The surface covered by this nanobody is built from helices, strands and loops, and it mixes polar side chains and accessible backbone with a small hydrophobic patch. It belongs to the rhythmically expressed gene 2 protein-like of Schistocerca. All structures and effects on binding described here come from calculation rather than experiment.

Target sequence: MLKKQFCDQLFFVEVYVGRAMHRFRLVTFDVIGTLLNFRTPPPTFYSEAASLFGIKAQPSNIASVFLSEYEKQSSLHPNFGQQTGIGWKKWWNQLVVEVLEKATNSQYSRTKYDSVAEYLITAYKDGEQYNVADGAQDLLSYLQQTNTILGIISNYDERLHCVLNSLDLNKYFNFVLTSYEAGIEKPSTKIFEKALDLAMKIDSNVSPTCALHIGDKIETDYQGATKAQWKCALLKKNKDELLIKRLQKDGVLTNYVFNDLSELKARLPHI

Starting nanobody: QVQLQESGGGLVQPGGSLRLSCAASGTISRYSTMGWYRQAPGKERELVASISVLGSAYYAESVEGRFTISRDNVKNTLYLQMNSLKPEDTAMYYCRDNFSRSWGQGTQVTVSS

In silico complex, binder last:
């Protein structure tokens, strides 16, 4: 009773004296689709960037080849090139160049394609390329006020630190765990175990039973966290009866499905 | 547990330079950020600069080009080189470790003619 339930009981005592009660000592977030969204859809932004260097590339052509090229690059160089050692910057340069070449039938010089890739790699360090999801700052402030350990777990490269700083969000997180820096990707339980180990250095009583992961993807977020014996809050925009029934068939606990971060904040004490 | 100890503050004339240091004792996470904040009398504490373990730095617009944040990961020491100082830079400067949410005690910087 004392050791494993201790984080729940001590945490509830602190919350009871001045704040709304919730039971999670550790809360982690995915980023894209959860805390942030792209301000401009990437195929459109690629097209805009290409035009700066004299390349005419239709967003639809970019979109039509992007997924297959991303999958090919990930197969050759997993985790943004972490394992093969090419590094995330060269990983993205190769991907962007290949996508733009295919989208334009290779009709421009390699120098122009390289210039667009360098521009895009730099541009995505800046928070101006993103919107903060509605309710994100309110939820983060609430969780900080309840002395909750906050982290990020994201399949992402090192630029995430710059993005979070430029959006004034990095200050909320005790740690930012990117797959590139950790050498481990979601949905592997090992990245959730790494996050738990980090949290235990702050509070040795943290366990999977008081850990919540918040994300929008069934495989990488929900199933990954659940396999690590954490709870997962799954964000699904425009949830309706039909979507809920499909999620139930996939084994998702429906009281852990939320339309947005504002609904999650309101319901957090009840889950 | 991380304990943070700042040093290097003082009185300096406009246009002068100072170098702040923040010695960290205890465990520092490679997955977190350290930063310098400042607070002038009657104002909110504001981020001046931050840096990740891998050396990615961020600067507030008001100090970009004049201040340089750096980190010695072997010595667990955070630095802020402040050049071209202005009276508006007068504040108590605090070191912060995001991992532990720990603050240093602060060091006073006063820029006055």
């Amino acid at each position: 009773m004392l050791k494993k339930q201790f984080c729940d009981q001590l945490f509830f005592v602190e919350v009871y004296v001045g704040r709304a009660m919730h039971r999670f000592r550790l809360v982690t977030f995915d980023v894209i689709g959860t805390l942030l969204n792209f301000r401009t859809p990437p195929p459109t932004f690629y097209s805009e960037a290409a035009s700066l260097f004299g390349i005419k590339a239709q967003p639809s052509n970019i979109a039509s080849v992007f997924l297959s090229e991303y999958e090919k690059q990930s197969s050759l160089h997993p985790n943004f090139g972490q394992q093969t050692g090419i590094g995330w910057k060269k990983w993205w340069n190769q991907l962007v160049v290949e996508v733009l070449e295919k989208a334009t039938n290779s009709q421009y010089s390699r120098t122009k394609y390289d210039s667009v890739a360098e521009y895009l790699i730099t541009a995505y360090k800046d928070g101006e390329q993103y919107n903060v999801a509605d309710g994100a700052q309110d939820l983060l402030s609430y969780l900080q006020q309840t002395n909750t350990i906050l982290g990020i777990i994201s399949n992402y490269d090192e630029r995430l630190h710059c993005v979070l700083n430029s959006l004034d969000l990095n200050k909320y997180f005790n740690f930012v765990l990117t797959s590139y820096e950790a050498g481990i990707e979601k949905p592997s339980t090992k990245i959730f175990e790494k996050a738990l180990d980090l949290a235990m250095k702050i509070d040795s009583n943290v366990s999977p039973t008081c850990a919540l992961h918040i994300g929008d993807k069934i495989e990488t977020d929900y199933q990954g966290a659940t396999k690590a014996q954490w709870k997962c809050a799954l964000l699904k925009k425009n949830k309706d009866e039909l979507l809920i029934k499909r999620l139930q068939k996939d084994g998702v606990l429906t009281n852990y499905v939320f339309n947005d971060l504002s609904e999650l904040k309101a319901r957090l004490p009840h889950i | 547990q991380v304990q943070l100890q700042e040093s290097g503050g003082g009185l300096v004339q406009p246009g002068g330079s100072l170098r702040l240091s923040c010695a960290a004792s205890g465990t520092i996470s490679r997955y977190s950020t350290m930063g310098w904040y400042r607070q002038a009398p009657g104002k909110e504490r504001e981020l001046v600069a931050s840096i990740s373990v891998l050396g990615s730095a961020y600067y507030a617009e008001s100090v970009e080009g004049r201040f340089t944040i750096s980190r010695d990961n072997v010595k667990n020491t955070l630095y802020l080189q402040m050049n071209s100082l202005k009276p508006e830079d007068t504040a108590m400067y605090y070191c912060r470790d995001n991992f532990s949410r720990s603050w240093g005690q602060g060091t006073q910087v006063t820029v006055s003619s």

Residues are numbered sequentially along each chain, without an antibody numbering scheme. At the outset, the binder's CDR1 places Tyr31 against target Leu177, Lys194 and Leu198. CDR2 lies along target Asn165, Ser166 and Glu181. In CDR3, Phe99 rests on target Leu198, Lys201 and Ile202, while Arg96, Asn98 and Arg101 hydrogen-bond to the target's backbone. Each design is made from, and compared with, the best so far, called the baseline.

The first design carries Phe99Leu and, against the baseline, loses heavily on predicted affinity. Leucine keeps target Ile202 and settles against Asn174 and Phe175, but gives up Leu198 and Lys201. The binder's Tyr31 also loses its backbone hydrogen bond to target Val176. The smaller side chain probably spans the hydrophobic patch less well.

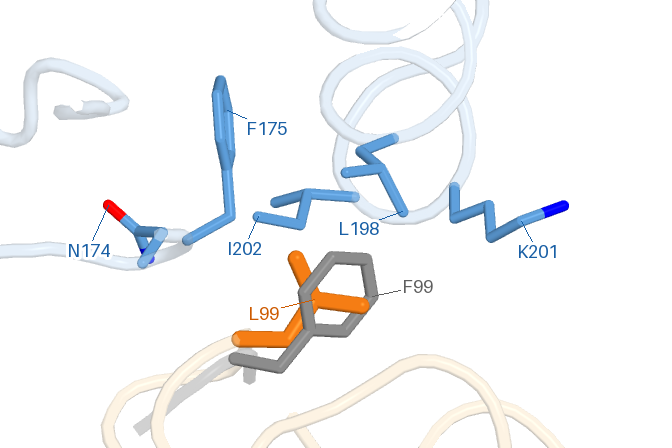
Phe99Leu near target Asn174, Leu198, Lys201 and Ile202, with the old side chain gray, the new one orange and target residues blue. Here and below, any dashes link polar atoms that lie close in one sampled model; the text goes by what most predictions agree on, which may be fewer bonds.

Together, Ser29Val, Arg30Thr and Phe99Ile leave the modelled hold on the target much looser. No reliable binding arrangement emerges. The binder's Ser29 and Arg30 only graze the target, so replacing the well-packed Phe99 is the likeliest cause, though the three effects cannot be separated.

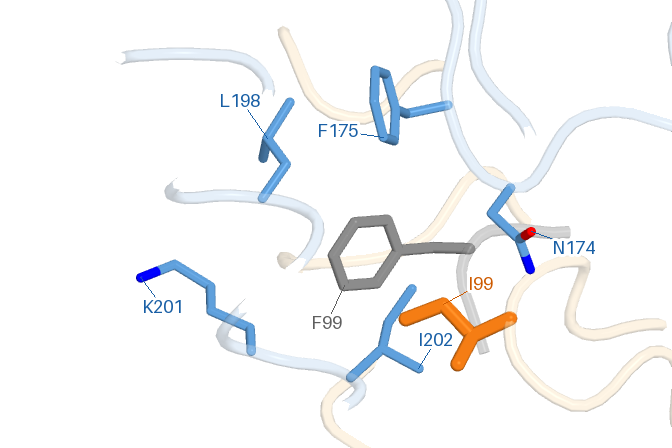
Phe99Ile with target Asn174, Leu198, Lys201 and Ile202.

If the binder takes on Leu54Tyr, Tyr58Trp and Phe99Leu, its engagement is predicted to be enhanced. Tyr54 lies against target Glu181, as leucine did. Trp58 keeps target Asn165 and trades Ser166 for Cys162, and the binder's Ser52 now meets target His161. Leu99 again falls short of Leu198. Since Phe99Leu alone is unfavorable, the gain plausibly comes from broader aromatic surfaces in CDR2, though neither substitution there is tested alone. All three enter the baseline.

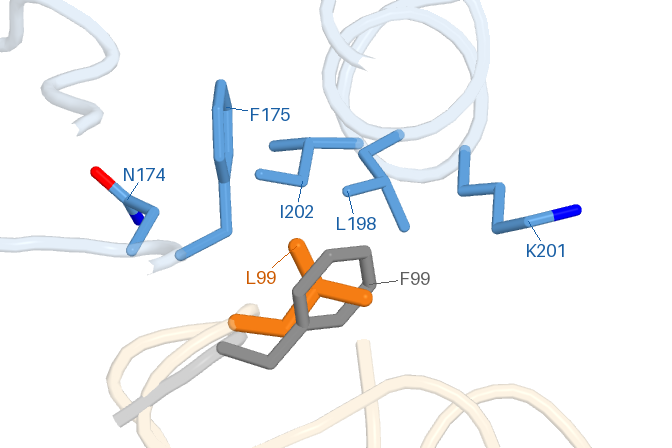
Phe99Leu with target Asn174, Phe175, Leu198 and Ile202.

The Ser52Gln variant falls far behind this new baseline in computed affinity. Both side chains touch target His161, so the contacts do not explain the loss. Glutamine may simply be too large for the site.

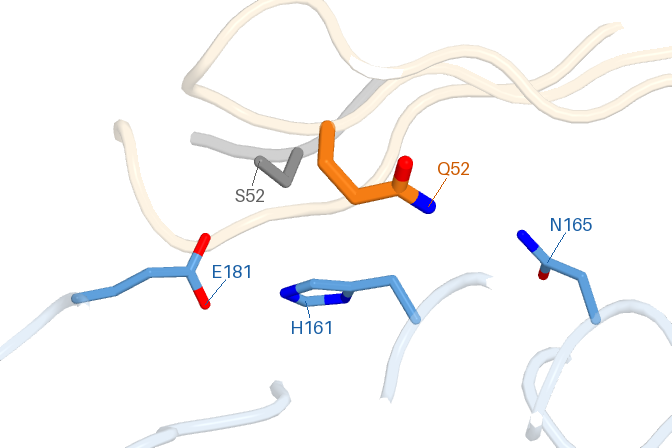
Ser52Gln beside target His161, Asn165 and Glu181.

Leu99Ser loosens the predicted grip considerably. Serine still touches target Ile202 and retains one hydrogen bond to Asn174, but the backbone-to-backbone bond and the packing on Asn174 disappear. A small polar group is presumably poor cover for a hydrophobic patch.

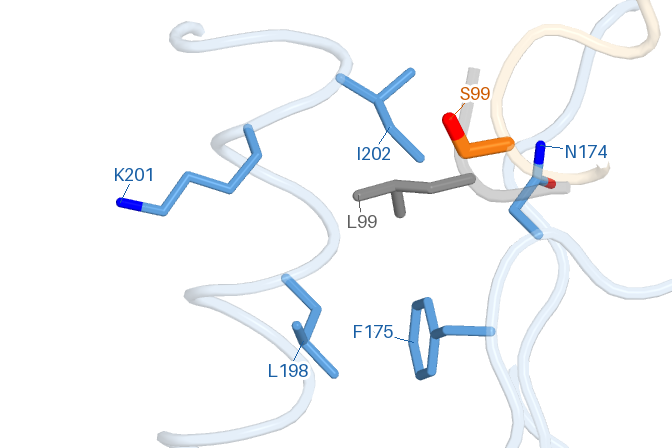
Leu99Ser with target Asn174, Leu198 and Ile202.

With Ser50Ala, Ser56Gly and Arg101Thr, modelled engagement is severely impaired. The binder has no dependable pose. In the baseline, Ser50 hydrogen-bonds to target Asn165, Ser56 to Glu158, and Arg101 to Asn174 and the backbone of Thr148 and Tyr172. Alanine and glycine lack polar side chains and threonine lacks arginine's reach, but no single loss can be blamed.

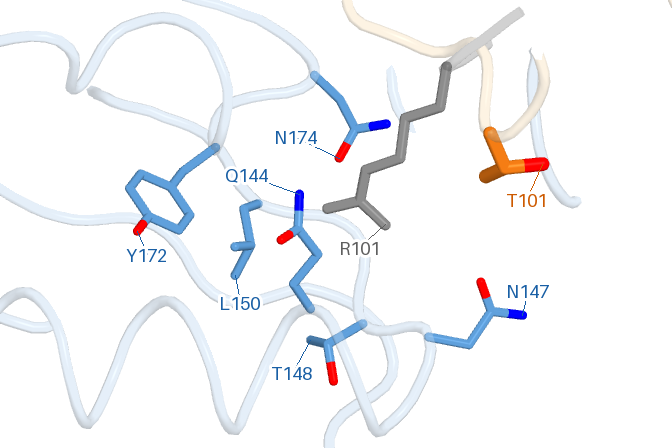
Arg101Thr, laid onto the baseline pose, with target Thr148, Tyr172 and Asn174.

A design combining Ile28Arg, Ser50Asp and Arg101Ser loses by a wide margin on predicted affinity. Its placement on the target is again uncertain. Arginine would put positive charge where the binder's Ile28 meets target Lys201, aspartate charges the partner of target Asn165, and serine shortens position 101. Any of these could contribute.

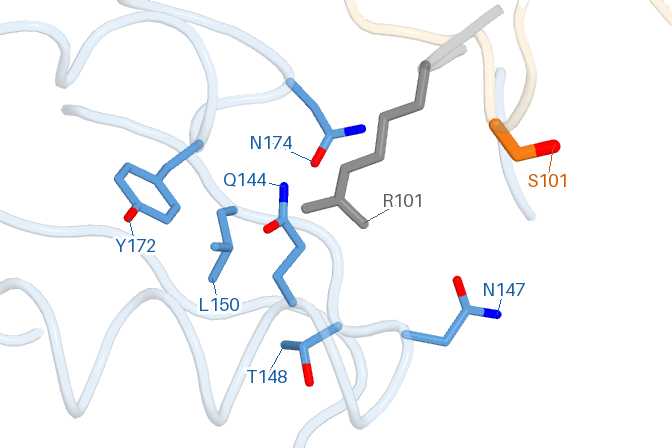
Arg101Ser, superimposed on the baseline pose, with target Thr148, Tyr172 and Asn174.

Tyr54Asp leaves the computed hold far weaker. Where tyrosine lay against target Glu181, aspartate brings a negative charge close to both Glu181 and Glu158, and the binder's Ser56 loses its hydrogen bond to Glu158. Repulsion from this acidic pair is the natural reading.

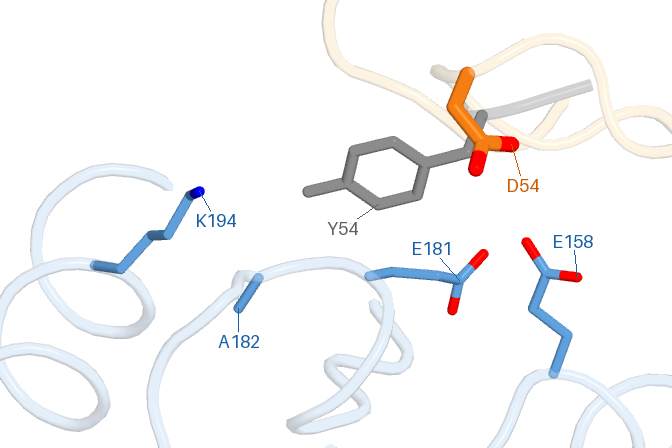
Tyr54Asp near target Glu158 and Glu181.

If the binder adopts Asn98Glu, its engagement is expected to suffer greatly. Asparagine hydrogen-bonds to target Asn170, whereas the variant finds no convincing pose. Glutamate is longer, charged and unable to donate a side-chain hydrogen bond, which may make it a poor partner here.

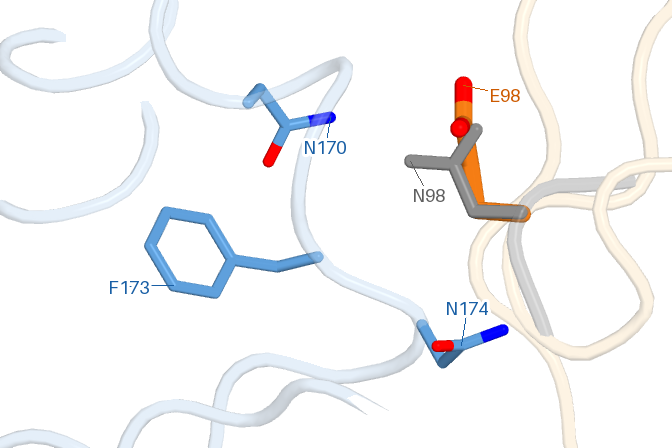
Asn98Glu with target Asn170, Phe173 and Asn174.

The Arg101Leu variant trails the baseline badly in predicted affinity. Leucine only brushes target Asn174, and arginine's hydrogen bonds to Thr148, Tyr172 and Asn174 are gone. This single substitution suggests that the site needs a long hydrogen-bond donor, and it may account for part of the earlier losses involving position 101.

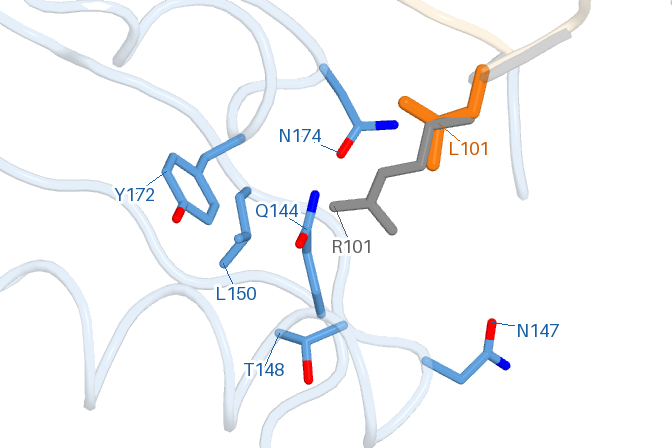
Arg101Leu with target Thr148, Tyr172 and Asn174.

Leu99Met makes the modelled hold tighter. Methionine keeps target Asn174 and Ile202 and extends to Leu198, which leucine missed. The binder's Tyr31 also gains Leu198 and its Ile28 gains Ile202, although Ser50 loses its hydrogen bond to target Asn165. A longer, flexible nonpolar chain appears to fill the patch better, and Met99 joins the baseline.

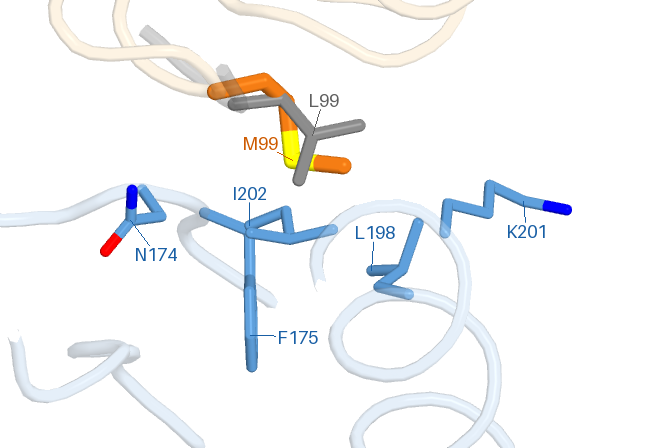
Leu99Met with target Asn174, Leu198 and Ile202.

With Arg101Val, predicted engagement is strongly impaired. Arginine's contact with target Gln144 and its hydrogen bonds to Thr148 and Asn174 vanish, and the binder shifts so that valine lands on Ile202. New CDR1 contacts with target Val176 and Glu181 apparently cannot make up for the lost polar anchor.

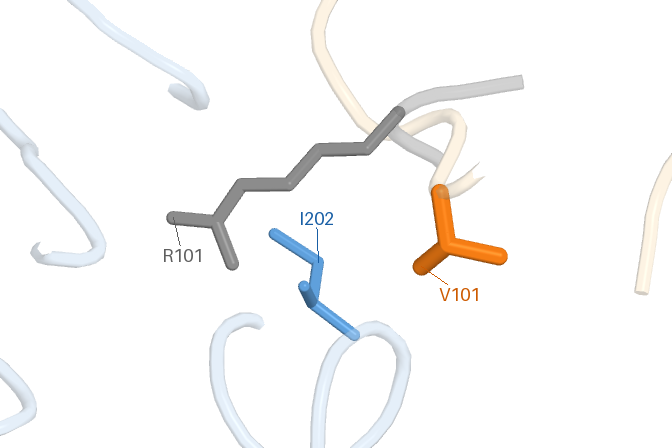
Arg101Val near target Ile202, with the earlier binder laid onto the new pose.

The variant bearing Ile28Asn, Tyr31Lys and Tyr54Leu loses heavily on computed affinity. Asn28 makes no lasting contact where isoleucine touched target Ile202. Lys31 replaces tyrosine's packing on target Leu198 and Lys201 with a like charge near Lys201, while Leu54 still meets Glu181. The CDR1 changes look most damaging, but none is isolated.

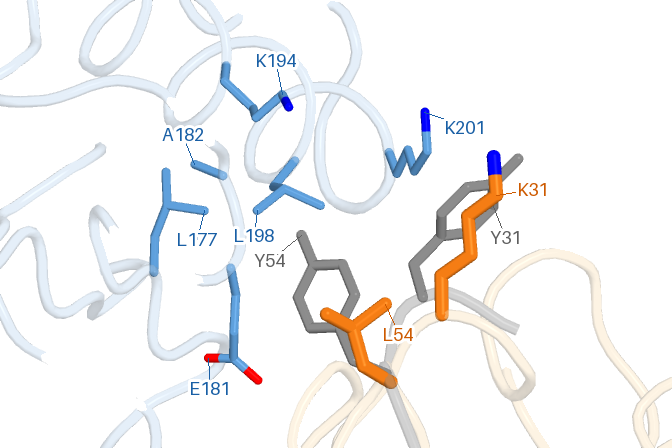
Tyr54Leu and Tyr31Lys with target Glu181, Leu198 and Lys201.

Ile28Gln, Ser56Lys and Arg101Leu together leave the predicted hold much looser. No trustworthy pose results, even though lysine might in principle pair with target Glu158, the partner of Ser56. Arg101Leu is already costly alone, so little can be inferred about the other two.

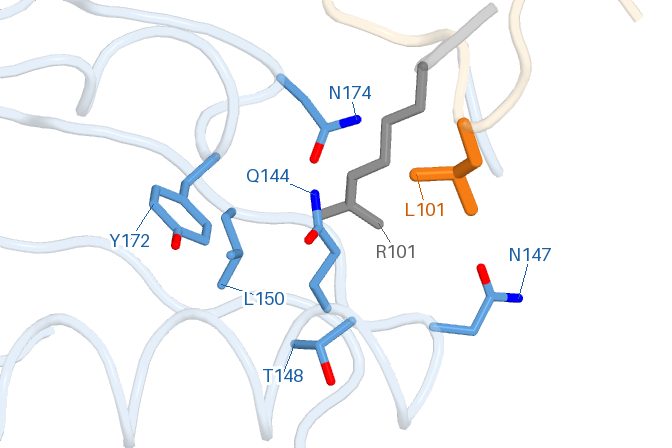
Arg101Leu, placed on the baseline pose, with target Gln144, Thr148 and Asn174.

If the binder takes on Ser56Val, its engagement will likely be enhanced in the model. Serine's hydrogen bond to target Glu158 gives way to packing against both Glu158 and His161. An exposed hydrogen bond competes with water and is often worth little, so covering these side chains with a compact nonpolar group may pay more. Val56 is carried forward.

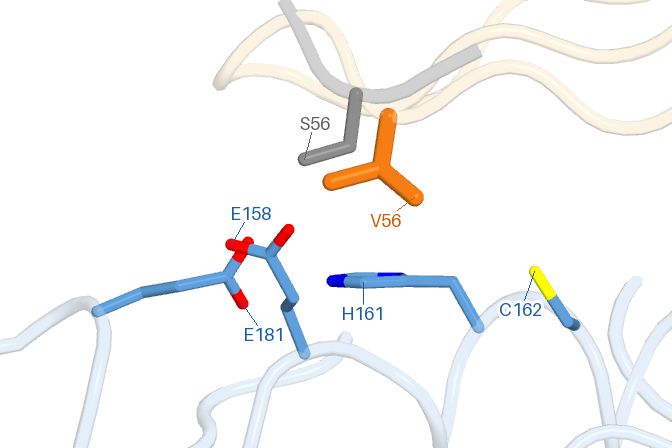
Ser56Val with target Glu158, His161 and Cys162.

Against that baseline, the design with Tyr31Asp, Val56Tyr and Arg101Ser falls far short on predicted affinity. Asp31 forms a salt bridge with target Lys201 but abandons Leu198. Tyr56 touches target His161 and Cys162, leaving Glu158, and Ser101 bonds to Asn174 without reaching Thr148. Whichever loss matters most, the salt bridge does not offset them.

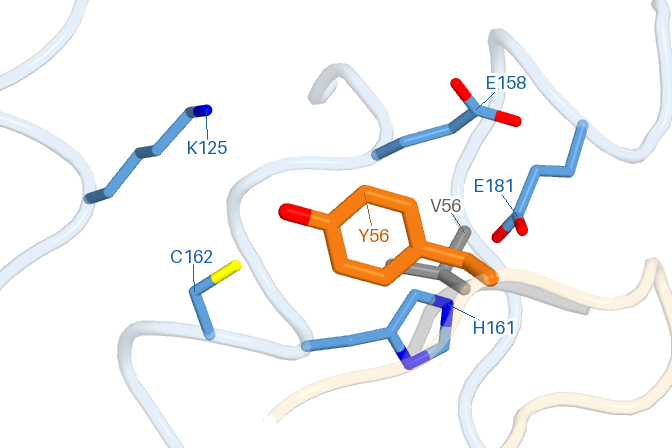
Val56Tyr with target Glu158, His161 and Cys162.

Ser50Asn leaves the computed hold looser. Asparagine keeps the hydrogen bond to target Asn165, but the binder's Trp58 slips off target Ser166 and its Met99 off Lys201. The extra bulk may nudge the interface out of place.

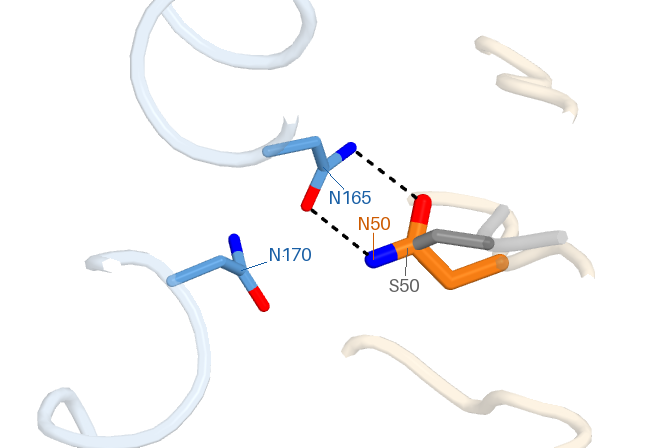
Ser50Asn beside target Asn165 and Asn170.

The best design overall therefore differs from the start by Leu54Tyr, Ser56Val, Tyr58Trp and Phe99Met. It is predicted to bind far better, with a confidently modelled interface.

Final nanobody: QVQLQESGGGLVQPGGSLRLSCAASGTISRYSTMGWYRQAPGKERELVASISVYGVAWYAESVEGRFTISRDNVKNTLYLQMNSLKPEDTAMYYCRDNMSRSWGQGTQVTVSS

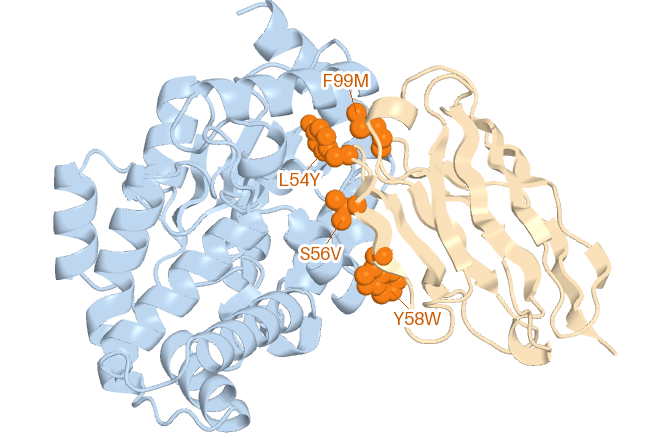
The final complex, with the target pale blue, the binder pale orange and the side chains that differ from the start as orange spheres.

The predictions favor a binder that combines polar anchoring with close packing. In CDR3, they favor Arg101 reaching target Thr148 and Asn174, and Asn98 bonding to target Asn170; Arg96, never varied, bonds to the backbone of target Lys171. The target's Leu198, Lys201 and Ile202 suit a long nonpolar side chain at binder position 99, with methionine preferred to leucine, supported by Ile28 and Tyr31. Along the target surface from Glu158 to Ser166 and at Glu181, the preferred CDR2 has small serines at 50 and 52, a compact valine at 56 and, on evidence from combined substitutions, aromatics at 54 and 58. The predictions disfavor replacing Arg101 with shorter or nonpolar residues, shrinking position 99, enlarging 50 or 52, and placing an acid at 54 or 98. Less certainly, they also disfavor positive charge next to the target's Lys201.